# Fitting a nanobody to a Treponema Rrf2 regulator

A glycine, the one residue without a side chain, sits where a helix gives way to a loop in our target, an Rrf2 family transcriptional regulator from an unclassified Treponema. Around it lie leucines and charged residues. Every structure and binding effect here is computed, not measured.

Target: MVSAGTKYGLRFAVELAIRWGEGPIDAASAAKKRGIPESYLRKIASALRKTGLVAADRGQAGGYRLNLPPSSISVLDIYDALETPGSVPAGKPDPVDACWESFERELRERLGGTSLEDIARSFPEGPSDWNI

Starting nanobody: QVQLVETGGGLVQPGGSLKLSCAASGSTSRANIMGWYRQAPGKQRELVATMLGERVTYSEDSVKGRFTISRDNAKNTVYLQMNSLKPEDTAVYYCNAIFADEPSDQYWGQGTQVTVSS

The predicted pose of the binder on its target:
């Protein structure tokens, strides 16, 4: 199960990816475009900035941008920035715990296999050049 | 002030190996993201591999299985182990580090030349 905050955070990161190379993007504008409730913006921006994946730019008008090319940032990177880790039982492995660990490993593999670029390509307004 | 210094470049025959090192100095903080880029003559700089914290998060398709990025936190150093080198790997290799601290930004090394030729 993925939290609403993580889903909205992915929308925010994808908007930055769509506009890759166009300079910093106003968070409120990105939120309006991607249907992100204003109540999530501060947490999303703070969490992504703390990872180094997103910069709060001090340049022209301020705003946000990705620090890496969209092709090098996975959905897993966004997930890890925004999801709170679940509790981990102490002690010896139990078959039920191993089952949950297997599900989590499969989820992480799938999330790691999809880049922000992969998602951004589904939008018609994406940038014409997706290079570094 | 943060400075990144790459070492380990050189001339090597096809099929050979090199290990690049990049030491960060001038900061008590650890980089949130460290990576290696390369720029071949006449080409744009391209991302080779990145780590977010201790997790490898990206490797370019052409180097998967041959190049391994790693870091040594005690030495504040990131490495690129390059095996099975090919002539198309010839480039200047740049270390990159991203710090999330205010007013942090990206830092770049001066680069180290890797030449793969017979």
């Amino acid at each position: 199960m993925v939290s609403a905050g993580t889903k909205y955070g992915l929308r925010f990161a994808v908007e930055l990816a769509i506009r890759w190379g166009e300079g910093p993007i106003d968070a409120a504008s990105a939120a309006k475009k991607r249907g992100i409730p204003e109540s999530y913006l501060r947490k999303i921006a703070s969490a992504l900035r703390k990872t180094g994946l997103v910069a709060a730019d001090r340049g022209q008008a301020g705003g946000y941008r990705l620090n890496l090319p969209p092709s090098s940032i996975s959905v897993l990177d966004i997930y890890d920035a925004l999801e709170t880790p679940g509790s981990v039982p102490a002690g010896k492995p139990d078959p039920v715990d191993a089952c949950w660990e297997s599900f989590e490993r499969e989820l992480r593999e799938r999330l790691g296999g999809t880049s922000l670029e992969d998602i951004a390509r589904s939008f018609p307004e994406g940038p014409s050049d997706w290079n570094i | 002030q943060v400075q990144l210094v790459e070492t380990g470049g050189g001339l090597v025959q096809p099929g050979g190996s090199l290990k690049l090192s990049c030491a960060a100095s001038g900061s008590t903080s650890r980089a949130n993201i460290m990576g290696w880029y390369r720029q071949a003559p006449g080409k744009q700089r391209e991302l080779v591999a990145t780590m977010l914290g201790e997790r490898v998060t990206y490797s370019e398709d052409s180097v998967k299985g041959r190049f391994t990025i790693s870091r040594d936190n005690a030495k504040n150093t990131v490495y690129l182990q390059m095996n099975s080198l090919k002539p198309e790997d010839t480039a200047v290799y740049y270390c990159n580090a991203i710090f999330a601290d205010e007013p942090s930004d990206q830092y770049w090394g001066q680069g180290t030349q890797v030449t793969v030729s017979s």

Numbering runs sequentially along each chain, without an antibody scheme. Swaps are always in the binder, and each variant is built from, and compared with, the best design so far.

## L52G and Y58D

Problem: Is this variant predicted to bind more tightly or more loosely?

Solution: Far more loosely. In CDR2, L52 rests against the target's T51, and Y58 against its S72. Neither replacement keeps a steady contact, and binder R55 loses its salt bridge to target D80. Lost packing may explain the drop, though either swap could be responsible.

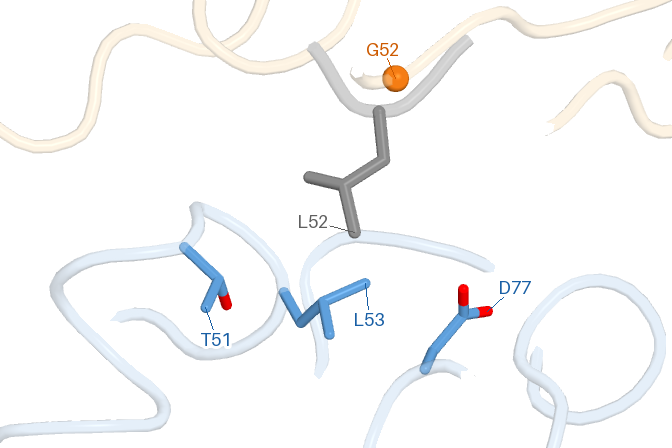
L52G near target T51, L53 and D77, with the old side chain gray, the new one orange and target residues blue. In every panel, a dashed line is a polar contact in that particular model; a bond that most other predictions lack is treated as absent in the text.

## L52E and S104E

Problem: Does this pair improve predicted binding?

Solution: No, it declines steeply. One glutamate replaces the leucine against target T51, the other a CDR3 serine with no steady contact. Charge is costly to bury, but the variant has no reliable pose in which to test that explanation.

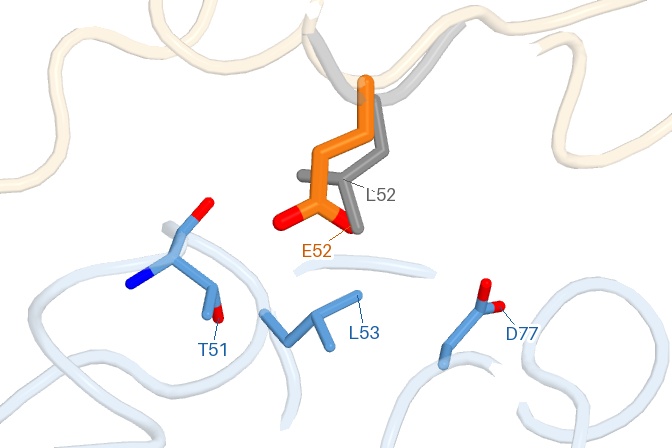
L52E, laid onto the earlier design's pose, near target T51, L53 and D77.

## I33T and P103D

Problem: Is predicted binding better, worse or the same?

Solution: Much worse. I33 in CDR1 covers the target's G52, L53 and L68, while P103 in CDR3 has no steady partner. No convincing pose emerges. Smaller, polar threonine probably suits that greasy patch poorly, although the aspartate may contribute.

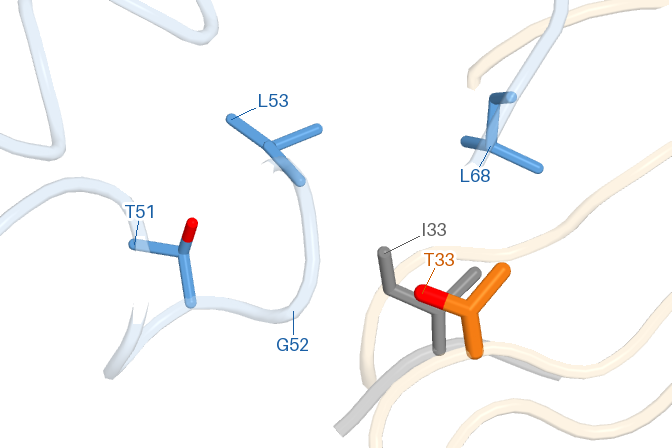
I33T beside target T51, G52, L53 and L68.

## R55S and A100Q

Problem: This variant is a better binder. Do the predictions agree?

Solution: They disagree; it is far worse. R55 in CDR2 forms salt bridges with target D77 and D80, which serine cannot do. A100 in CDR3 lies against target K50, its backbone hydrogen-bonded to target R49, and glutamine may crowd it. The new pose is too uncertain to apportion blame.

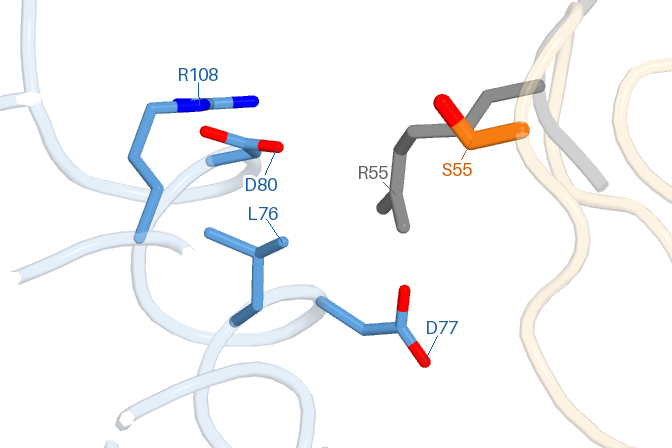
R55S near target L76, D77, D80 and R108.

## Y58L and A100G

Problem: Should we expect binding to get worse or better?

Solution: Much worse, most likely. Leucine fails to keep the tyrosine's contact with target S72. Glycine only grazes target R49 and K50, where alanine made a backbone hydrogen bond and packed. Both swaps remove surface, and glycine may also slacken CDR3.

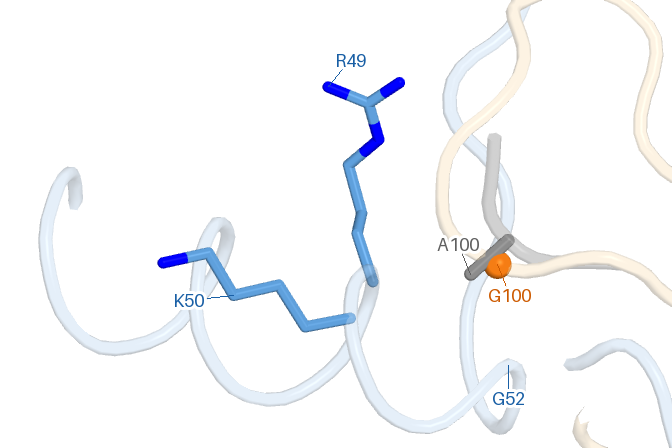
A100G beside target R49, K50 and G52.

## N32Y

Problem: Could this swap cost the binder some grip?

Solution: Yes, the predicted grip loosens sharply. N32 in CDR1 hydrogen-bonds to the backbone of target K50 and leans on target T51. With tyrosine, no dependable pose is found. A compact amide suits this helix end, and a large ring probably cannot reproduce its bond.

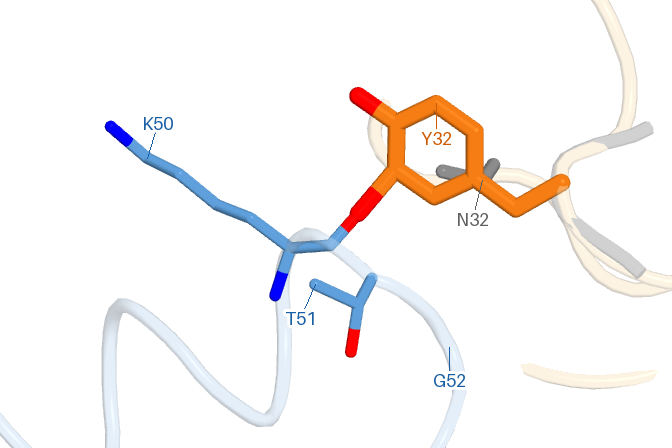
N32Y beside target K50, T51 and G52.

## P103Y

Problem: Does this variant bind more tightly or more loosely in the model?

Solution: More tightly, making it the best design so far. Where proline had no steady contact, tyrosine lies along the target's A56, D57 and R58 and forms a backbone-to-backbone hydrogen bond with A56. Binder D101 and S104 also gain hydrogen bonds to target R49, although I33 and I98 slip off target L68. Unlike proline, tyrosine has a backbone NH to offer a strand. Aspartate has one too and showed no benefit alongside I33T, so the ring may matter as well.

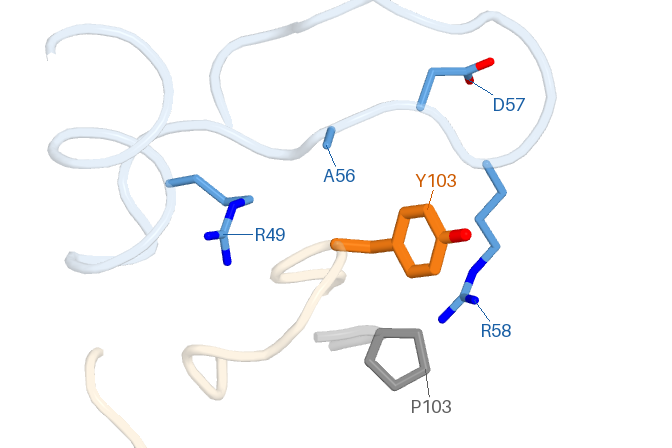
P103Y near target R49, A56, D57 and R58, with the old binder laid onto the new pose.

## S104I

Problem: Has predicted binding improved with this swap?

Solution: No, it has fallen a long way. In the design carrying Y103, S104 packs against target R49, hydrogen-bonds to its backbone, and uses its own backbone to bond with target N67. Isoleucine merely brushes target R58, and Y103 loses its hold on target A56 and D57. The small hydroxyl side chain seems to seat this stretch of CDR3.

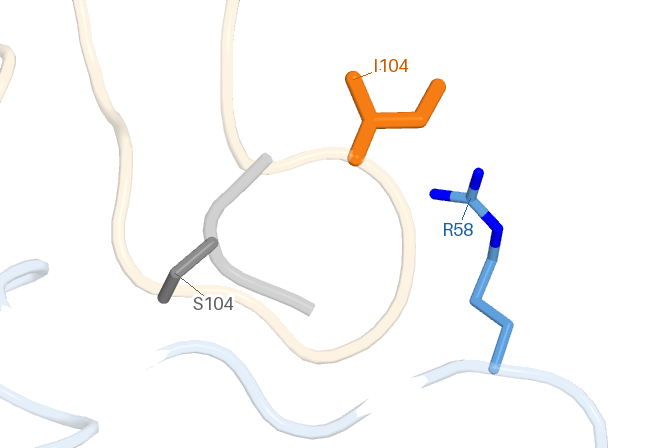
S104I near target R58, with the old binder laid onto the new pose.

## S104Q and Q106L

Problem: Is this variant computed to be better, worse or the same?

Solution: Far worse. Glutamine loses the serine's contacts, and leucine cannot make the hydrogen bond from Q106, also in CDR3, to the backbone of target N67. Neither new residue touches the target steadily, and Y103 again leaves target A56. Polarity alone may not suffice at 104, though the second swap clouds that reading.

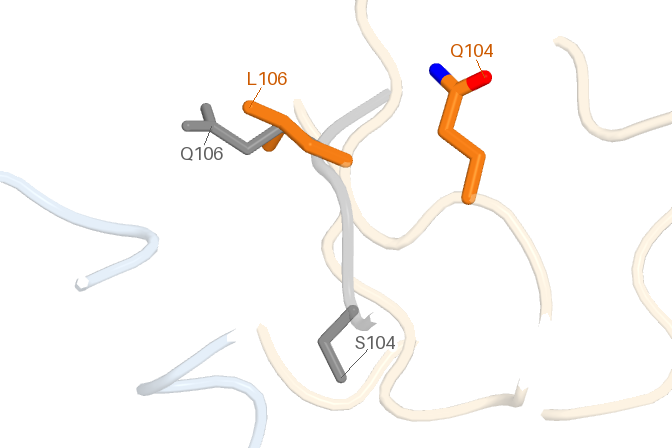
Close-up of S104Q and Q106L, with the old binder laid onto the new pose and no target residues drawn.

## T57M and D105E

Problem: This pair makes a better binder. Agree or disagree?

Solution: Agree; predicted binding improves, and both swaps are carried forward. T57 in CDR2 only skims target S72 and D77, whereas long, flexible methionine reaches the target's hydrophobic L53 and I73 and packs against its D77. In CDR3, D105 forms salt bridges with target R58 and R65; glutamate keeps the R58 bridge and adds packing there. Binder I33 and T50 also settle onto target L68. Extra reach plausibly helps, but neither swap is tested alone.

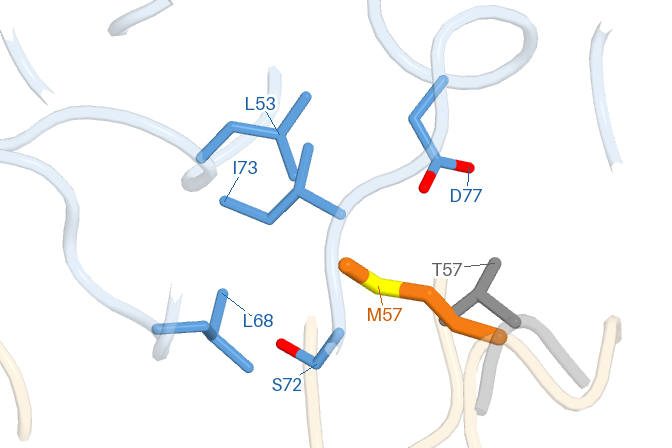
T57M among target L53, L68, S72, I73 and D77.

## L52I

Problem: Does modelled binding get worse or better?

Solution: Most likely neither, so leucine stays. By now L52 hardly touches target T51 and D77. Isoleucine packs against target L53, and binder R55 regains its salt bridge to target D80 while approaching the like-charged target R108. These effects may cancel.

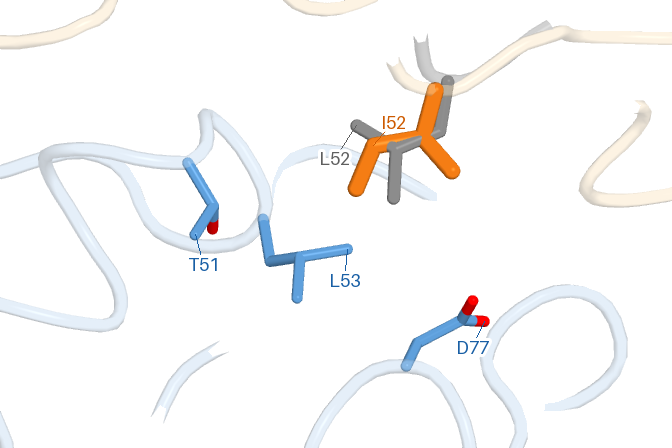
L52I near target T51, L53 and D77.

## N32S and I33L

Problem: Might these swaps weaken the binder's hold?

Solution: Yes, the predicted hold weakens greatly. N32 now hydrogen-bonds to the backbone of target K50 and T51, and serine may be too short for that. Leucine reshapes the contact with target G52, L53 and L68. With no trustworthy pose, the two effects cannot be separated here.

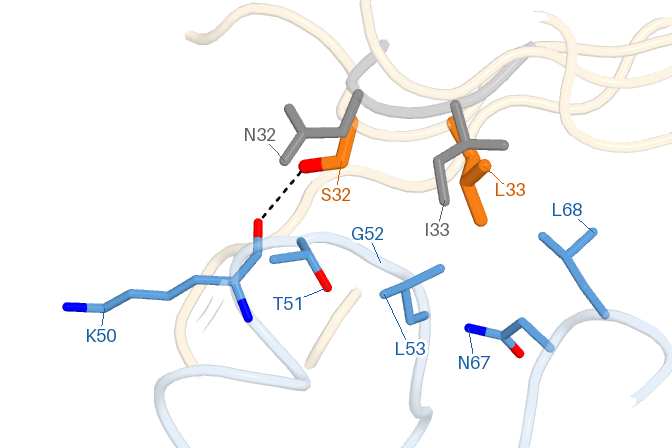
N32S and I33L beside target K50, T51, G52, L53, N67 and L68.

## Y103N and S104D

Problem: Is tighter or looser binding expected?

Solution: Looser. Aspartate forms a salt bridge with target R49, packs against target A55 and hydrogen-bonds to the backbone of target A56. But asparagine loses the tyrosine's contacts, apart from grazing target R58, and binder E105 loses its bridge to that arginine. The new bonds apparently do not repay these losses.

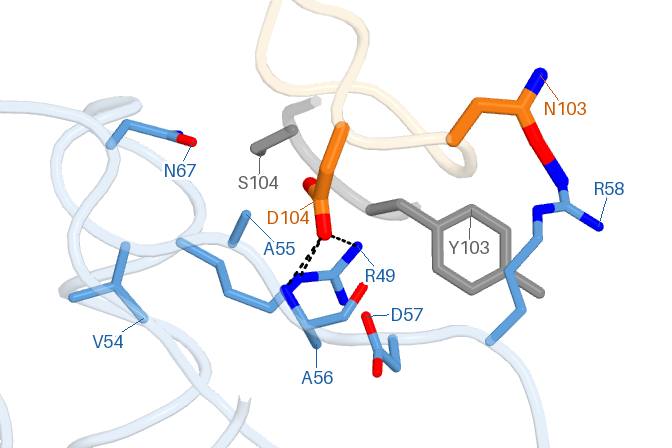
Y103N and S104D near target R49, A55, A56, R58 and N67.

## I33L

Problem: Does this swap alone improve predicted binding?

Solution: No, binding drops sharply and no credible pose remains. Leucine matches isoleucine in size and greasiness but branches farther from the backbone. The patch at target G52, L53 and L68 therefore seems to select for shape. This swap could by itself account for the decline seen with N32S.

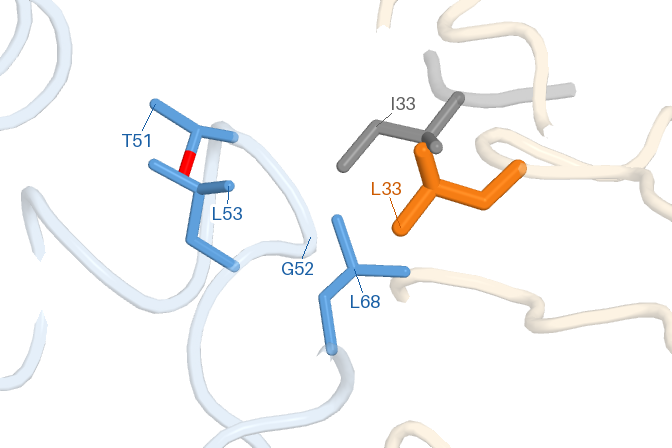
I33L beside target T51, G52, L53 and L68.

## A100F

Problem: Is the modelled result better, worse or the same?

Solution: Much worse. Alanine's methyl group sits against target K50, and the phenylalanine variant finds no convincing pose. The ring probably lacks room. Together with the glutamine and glycine variants, each of which carries a second swap, this suggests a spot sized for alanine.

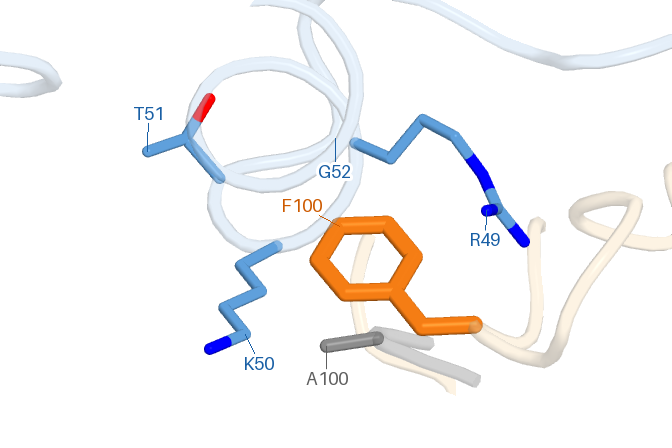
A100F beside target R49, K50, T51 and G52.

## What this target wants

The best design overall carries T57M, P103Y and D105E. It is predicted to bind far better than the start, with a confidently modelled interface.

Final nanobody: QVQLVETGGGLVQPGGSLKLSCAASGSTSRANIMGWYRQAPGKQRELVATMLGERVMYSEDSVKGRFTISRDNAKNTVYLQMNSLKPEDTAVYYCNAIFADEYSEQYWGQGTQVTVSS

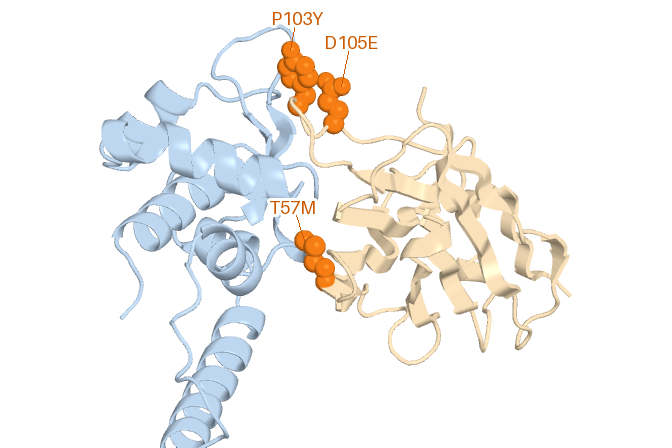
The final complex, target pale blue and binder pale orange, with side chains that differ from the start as orange spheres.

The predictions favor a close fit around the target's helix end and glycine loop: a compact amide at binder position 32, isoleucine at 33 and alanine at 100. In CDR3, they favor tyrosine at 103 along target A56 to R58, and serine at 104 against target R49.

The supporting positions are less certain, because they change only in pairs. There the favored design has methionine at 57 reaching target L53 and I73, tyrosine at 58 on target S72, and glutamine at 106 bonded to target N67. Binder R55 and E105 meet opposite charges at target D77 and R58. Position 52 accepts leucine or isoleucine.

The predictions argue against bulky rings at 32 or 100, larger side chains at 104, and even a change of branching at 33.